Engineer: The target is a MoaD/ThiS family protein from Thermoprotei: MVVVKVFGYIADIVGWDEKSVDVKGEAELRELLESIVEQEKLVRIIELIGKGQAKILVNGVEASLSTIMQQGDEVAIIPLPSGG

The starting binder is a nanobody, numbered sequentially along its chain: QVQLQESGGGLVQAGGSLRLSCAASGRTFIIIRMGWFRQAPGKEREFVAAVRMRTGYTYYADSVKGRFTISRDNAKNTVFLQMNSLKPEDTAVYYCAGATIVGLASVPGSYDYWGKGTQVTVSS

A model of the two together, with the target as the first chain:
Amino acid sequence: MVVVKVFGYIADIVGWDEKSVDVKGEAELRELLESIVEQEKLVRIIELIGKGQAKILVNGVEASLSTIMQQGDEVAIIPLPSGG
Amino acid sequence: QVQLQESGGGLVQAGGSLRLSCAASGRTFIIIRMGWFRQAPGKEREFVAAVRMRTGYTYYADSVKGRFTISRDNAKNTVFLQMNSLKPEDTAVYYCAGATIVGLASVPGSYDYWGKGTQVTVSS
């Protein structure tokens, strides 16, 4: 299982605050997120990240969509203060 | 369960084209990714291409980029592999595969269902 947590207004965007995803061996973060986030909403999150208004952490370390995930990993998608 | 059936293999001259099809039947709604692998005699099964069924996102092995195109028809639960500019080294049995769990697209172990394969032979 990989646990995905979303915080702040990002939870309002995706409609949930935590999901667990089973993975077979390793997985790319992109595929993992696409399995639990609607495509339009994922595009919005990616745009927020590009604007410095959100970021993705894997096990507390900033990560990209190309990051390779393993069982037991934790993903956090957090809003950043962007001039409030 | 899911059954996968390949079609479209055959003999073709180098530089030619073939289009493979893989039809999925049964509990097809559980499939999240479909892919193509190939295996030449005496070699390991090699990743060719894959597509995520919900989003259409695609993956290609470097050896086929620009020559092969994977596509899907979700209404028919079918994926296609258009193979252009074929070379003798493309000769292999081509297998369709289906995954029901998130995993690496290029890794055979990430796929749960396999077709019986279709032979592609490219003559020089």
């Amino acid at each position: 299982m990989v646990v995905v947590k979303v915080f702040g207004y990002i939870a309002d965007i995706v409609g949930w605050d935590e999901k667990s995803v089973d993975v077979k061996g390793e997985a790319e973060l992109r595929e993992l997120l696409e399995s639990i986030v609607e495509q339009e909403k994922l595009v919005r999150i990616i745009e927020l990240i590009g604007k410095g208004q959100a970021k993705i952490l894997v096990n507390g370390v900033e990560a990209s969509l190309s990051t390779i995930m393993q069982q037991g990993d934790e993903v956090a998608i957090i809003p950043l203060p962007s001039g409030g | 369960q899911v059954q996968l059936q390949e079609s479209g293999g055959g003999l073709v001259q180098a530089g030619g084209s073939l289009r493979l099809s893989c039809a999925a039947s049964g509990r097809t709604f559980i499939i999240i990714r479909m892919g193509w692998f190939r295996q030449a005699p005496g070699k390991e099964r090699e990743f060719v291409a894959a597509v995520r069924m919900r989003t259409g996102y695609t993956y290609y092995a470097d050896s086929v980029k620009g020559r092969f195109t994977i596509s899907r028809d979700n209404a028919k639960n079918t994926v296609f592999l258009q193979m252009n500019s074929l070379k003798p080294e493309d000769t292999a049995v081509y297998y369709c595969a289906g995954a029901t769990i998130v995993g690496l697209a290029s890794v055979p172990g990430s796929y749960d269902y396999w077709g019986k394969g279709t032979q592609v032979t490219v003559s020089s």

How does it sit on the target?

Analyst: It has no reliable placement, so its contacts are unknown. All structures and binding effects here are computed predictions, not measurements.

Engineer: With that as the baseline, what does Y59I/S110K do, in the binder's CDR2 and CDR3 loops?

Analyst: The pair underperforms in silico and is dropped. It removes an aromatic ring and adds a positive charge, but the placement stays uncertain and neither edit can be blamed alone.

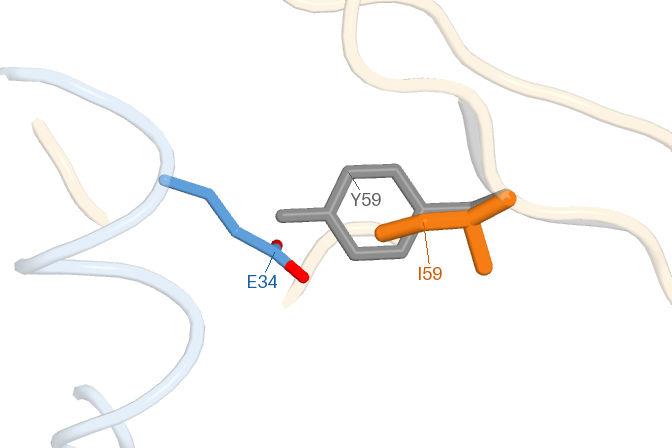
Y59I with target Glu34; close-ups show the old side chain in gray, the new one in orange and target residues in blue. These views use one predicted model apiece and draw its polar contacts as dashes; only those that persist from model to model count as bonds in the text.

Engineer: What about V102Y, putting a large ring in CDR3?

Analyst: It is predicted to weaken binding, so valine stays. There are no dependable contacts to explain why.

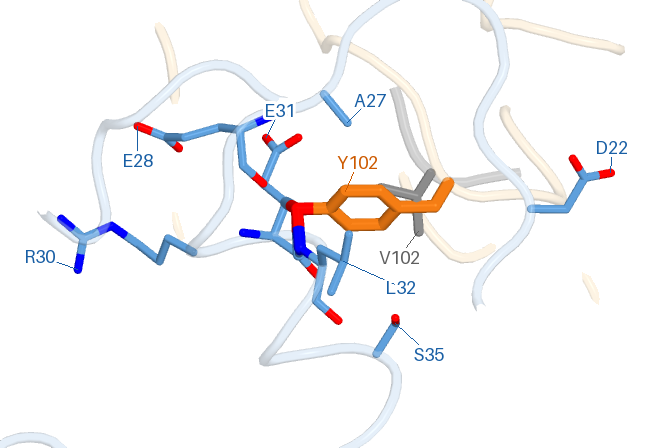
V102Y with target Ala27, Glu31, Leu32 and Ser35.

Engineer: Next door, G103N gives glycine's position a short amide side chain. What happens?

Analyst: The edit is predicted to be damaging, and the binder still has no clear site.

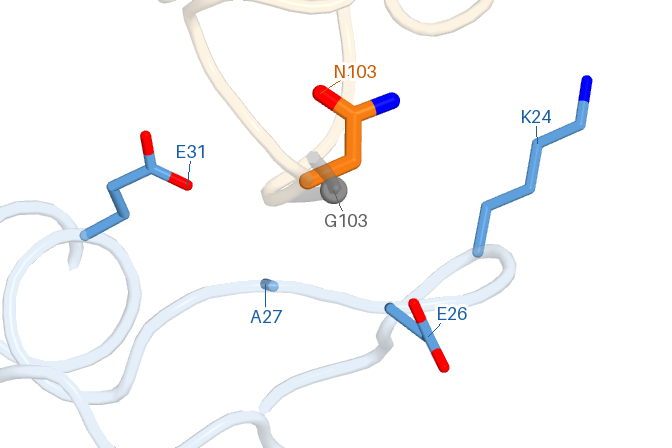
G103N with target Lys24, Glu26, Ala27 and Glu31.

Engineer: And a hydrophobic side chain there, G103V?

Analyst: That also underperforms in silico, with the position unresolved. Polarity alone is therefore unlikely to be the problem.

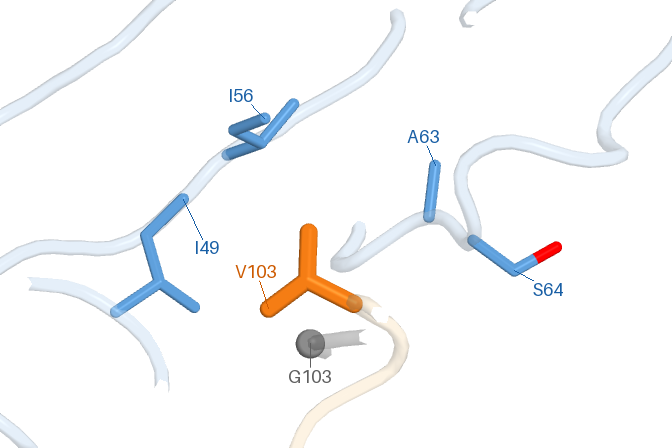
G103V with target Ile49, Ile56, Ala63 and Ser64.

Engineer: How does the longer, more flexible amide of G103Q fare?

Analyst: Predicted binding weakens again, without a settled pose. Three replacements lose to glycine, suggesting that the loop needs its small size or backbone freedom. The baseline remains the starting design.

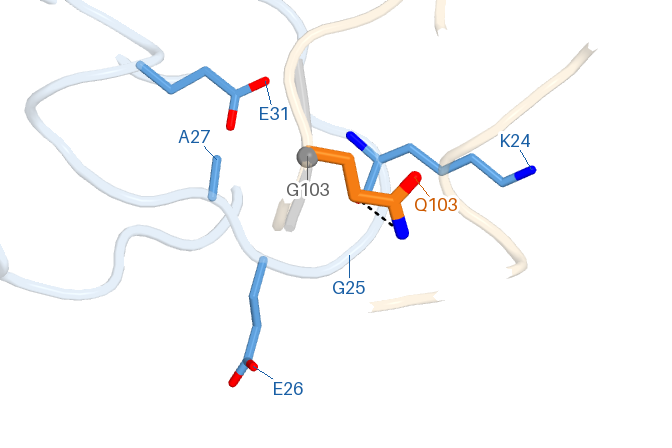
G103Q with target Lys24, Gly25, Glu26, Ala27 and Glu31.

Engineer: In CDR2, T55S removes a methyl group and keeps the hydroxyl. What follows?

Analyst: The modelled interface improves, and T55S enters the baseline. The binder now has a credible pose, with its Ser55 hydrogen-bonding to Glu34 on a target helix. Losing the methyl may let the hydroxyl approach that carboxylate more easily.

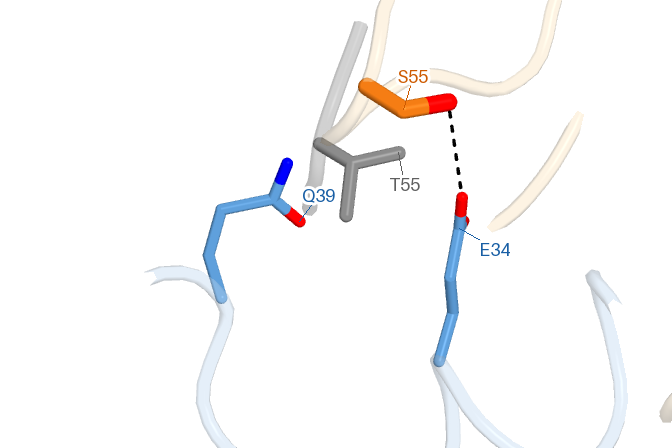
T55S with target Glu34 and Gln39.

Engineer: In that pose, binder Arg54 only grazes target Gln39. What does R54S do?

Analyst: It is predicted to be tolerated, with essentially no change, and the baseline keeps arginine. The new serine hydrogen-bonds to target Glu34, so a new hydrogen bond need not bring a net gain.

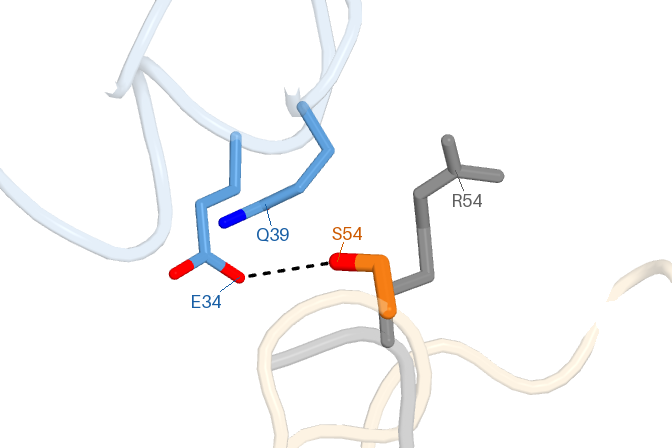
R54S with target Glu34 and Gln39.

Engineer: Binder Tyr57 rests against target Arg30, and the backbone of binder Gly103 hydrogen-bonds to target Glu31. What about Y57W/G103V?

Analyst: The modelled interface deteriorates sharply, losing its defined pose, and neither edit is kept. Valine was already unfavorable alone and may disturb that backbone bond. The tryptophan's share is unknown.

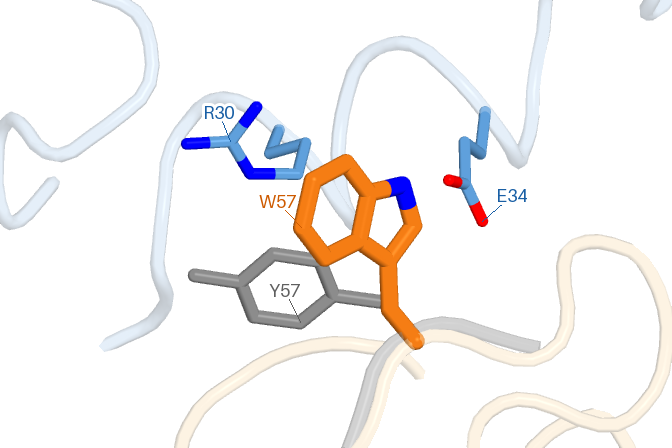
Y57W with target Arg30 and Glu34.

Engineer: Ile101 in CDR3 lies against target Val23 and Lys24. How does I101W do?

Analyst: It underperforms in silico and is set aside. The placement becomes uncertain, perhaps because the indole is too bulky to fit against that stretch of the target.

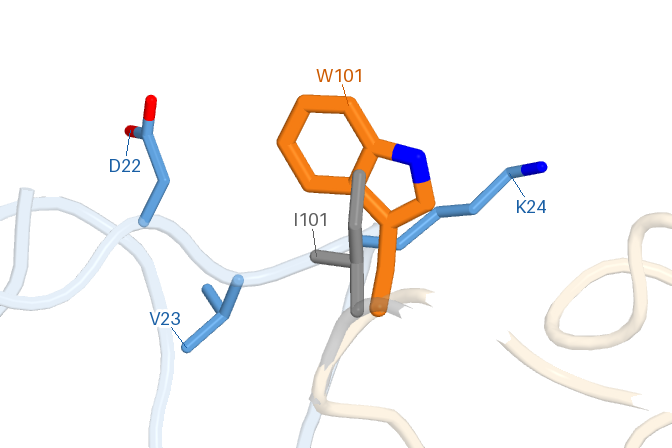
I101W with target Asp22, Val23 and Lys24.

Engineer: R52F/I101R changes that isoleucine along with Arg52 in CDR2. The arginine contacts target Arg30, Glu31 and Glu34, forming a salt bridge to Glu34 while sitting near Arg30's like charge. What is the result?

Analyst: Together they are predicted to weaken binding, so the baseline stands. No reliable pose remains. The lost salt bridge, the rigid ring or a charge replacing a hydrophobic contact could each contribute.

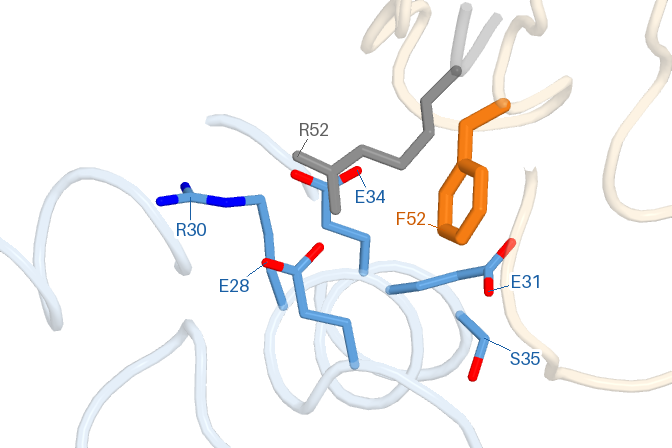
R52F with target Glu28, Arg30, Glu31 and Glu34.

Engineer: I101V/G109E shortens the same isoleucine and puts an acid at binder position 109, where glycine just brushes target Lys24. How does it compare?

Analyst: It outperforms the baseline in silico, and both edits carry forward. Binder Val101 keeps the packing against target Val23 and Lys24, while Glu109 in CDR3 still makes only glancing contact with the lysine. Valine may fit more comfortably, or glutamate may attract the lysine's charge; this trial cannot separate them.

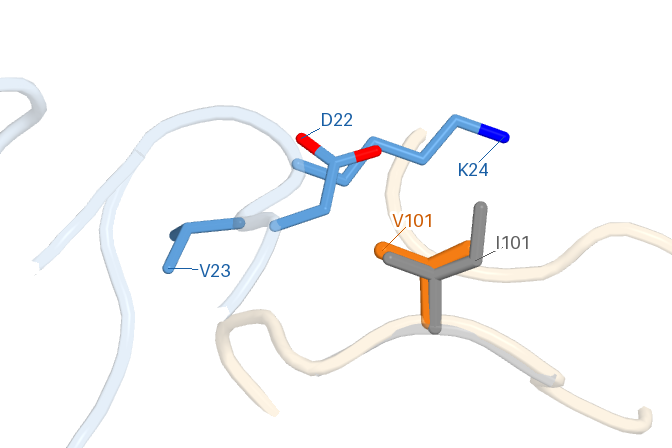
I101V with target Asp22, Val23 and Lys24.

Engineer: In CDR1, Ile32 scarcely reaches target Glu31. What happens with I32W?

Analyst: It is predicted to be severely damaging and is discarded. The binder can no longer be placed with confidence. A light contact apparently does not mean there is room for a large ring.

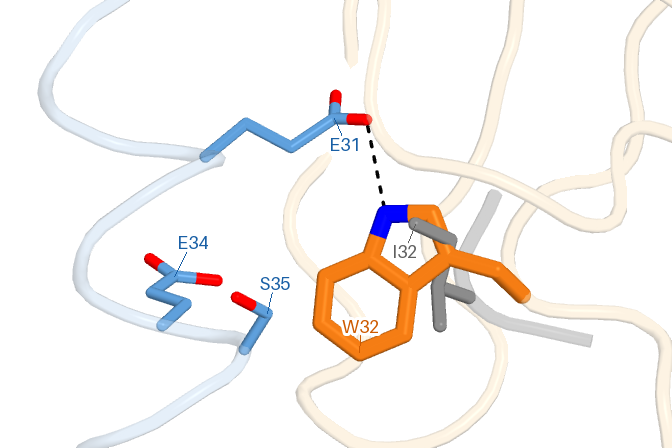
I32W with target Glu31, Glu34 and Ser35.

Engineer: Y57H/V102F changes the tyrosine lying on target Arg30 and also binder Val102. That valine touches target Glu31 and Leu32 and shares a backbone hydrogen bond with target Lys24. What is predicted?

Analyst: Much weaker predicted binding, so both old residues stay. The pose is lost. Phenylalanine may crowd the valine's site, consistent with the earlier tyrosine there, but histidine could also cover the target's arginine less well.

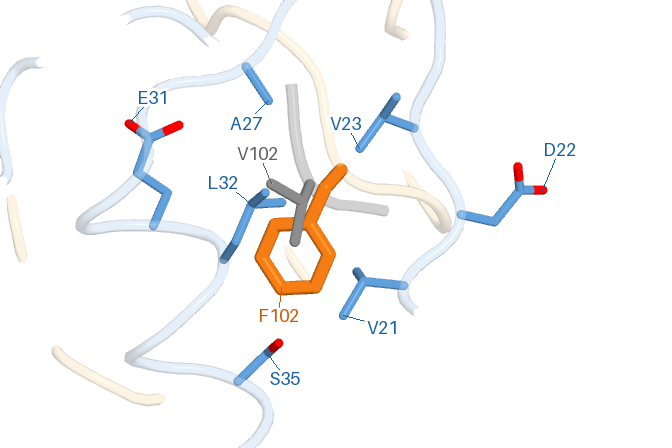
V102F with target Val23, Ala27, Glu31 and Leu32.

Engineer: And S55T/Y57L, at the binder's contacts with target Glu34 and Arg30?

Analyst: The pair underperforms by a wide margin in silico and is not adopted. Its placement is unclear. Restoring threonine reverses an earlier gain and probably contributes, though losing the aromatic ring may matter too.

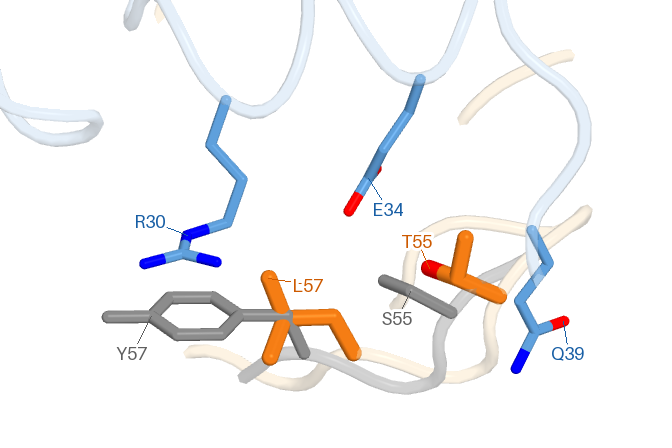
S55T/Y57L with target Arg30, Glu34 and Gln39.

Engineer: What about S55I alone, replacing the serine that bonds to target Glu34?

Analyst: The modelled interface deteriorates greatly, leaving no trustworthy pose, and serine stays. Isoleucine lacks the hydroxyl and, like threonine, branches next to the backbone. The position seems to need a small, unbranched hydrogen-bond donor.

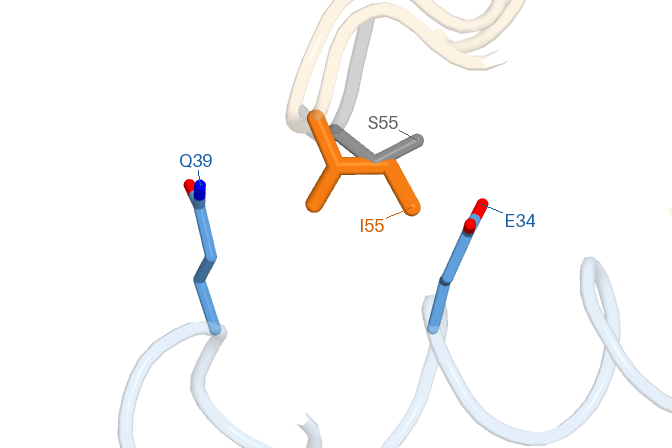
S55I with target Glu34 and Gln39.

Engineer: R52L replaces the binder arginine that forms a salt bridge to target Glu34 and sits beside target Arg30. How does that go?

Analyst: It is predicted to strengthen binding substantially and joins the baseline. Leucine retains the packing on target Arg30, Glu31 and Glu34, and binder Arg54 gains a backbone hydrogen bond to target Glu34. Relief from repulsion between the arginines probably helps outweigh the lost salt bridge. Phenylalanine removed that charge too, but it has a different shape and came with I101R.

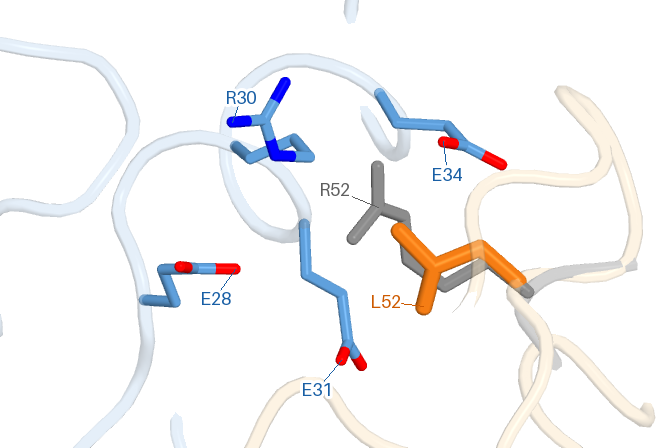
R52L with target Glu28, Arg30, Glu31 and Glu34.

Engineer: Which design is best overall?

Analyst: R52L/T55S/I101V/G109E, which far outperforms the start in silico and has a confidently modelled interface: QVQLQESGGGLVQAGGSLRLSCAASGRTFIIIRMGWFRQAPGKEREFVAAVLMRSGYTYYADSVKGRFTISRDNAKNTVFLQMNSLKPEDTAVYYCAGATVVGLASVPESYDYWGKGTQVTVSS

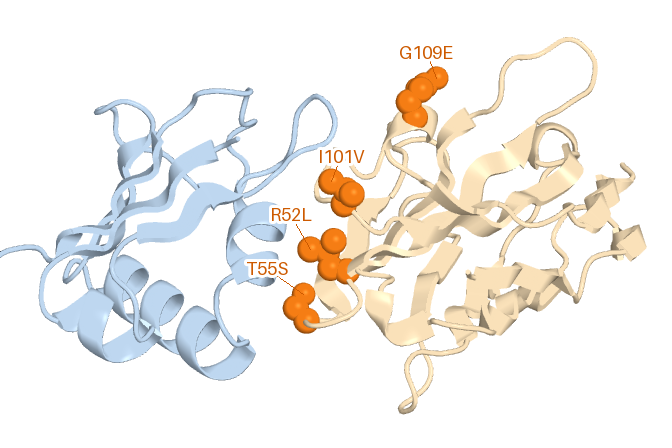
The whole final complex, with the target pale blue, the binder pale orange and side chains that differ from the start as orange spheres.

Engineer: So what does this target want from a binder?

Analyst: The predictions favor CDR2 lying along the target's charged helix. That means uncharged, aliphatic Leu52 for packing, small Ser55 and the Arg54 backbone bonding to target Glu34, and Tyr57 and Tyr59 packing and hydrogen-bonding with target Arg30 and Glu28 respectively. Neither tyrosine is tested alone.

In CDR3, they favor compact residues and backbone hydrogen bonds. Val101 and Val102 cover target Val23, and Gly103 bonds to target Glu31. The binder's Val102 and Leu104 pair backbones with target Lys24 and Glu26, and the leucine also contacts target Ala27 and Ile68. Salt bridges join binder Arg33 to target Glu31 and binder Asp112 to target Lys24.

On the binder, the predictions argue against large aromatics at 32, 101 and 102, branching at 55, replacing Gly103, and a positive charge at 52 beside the target's Arg30.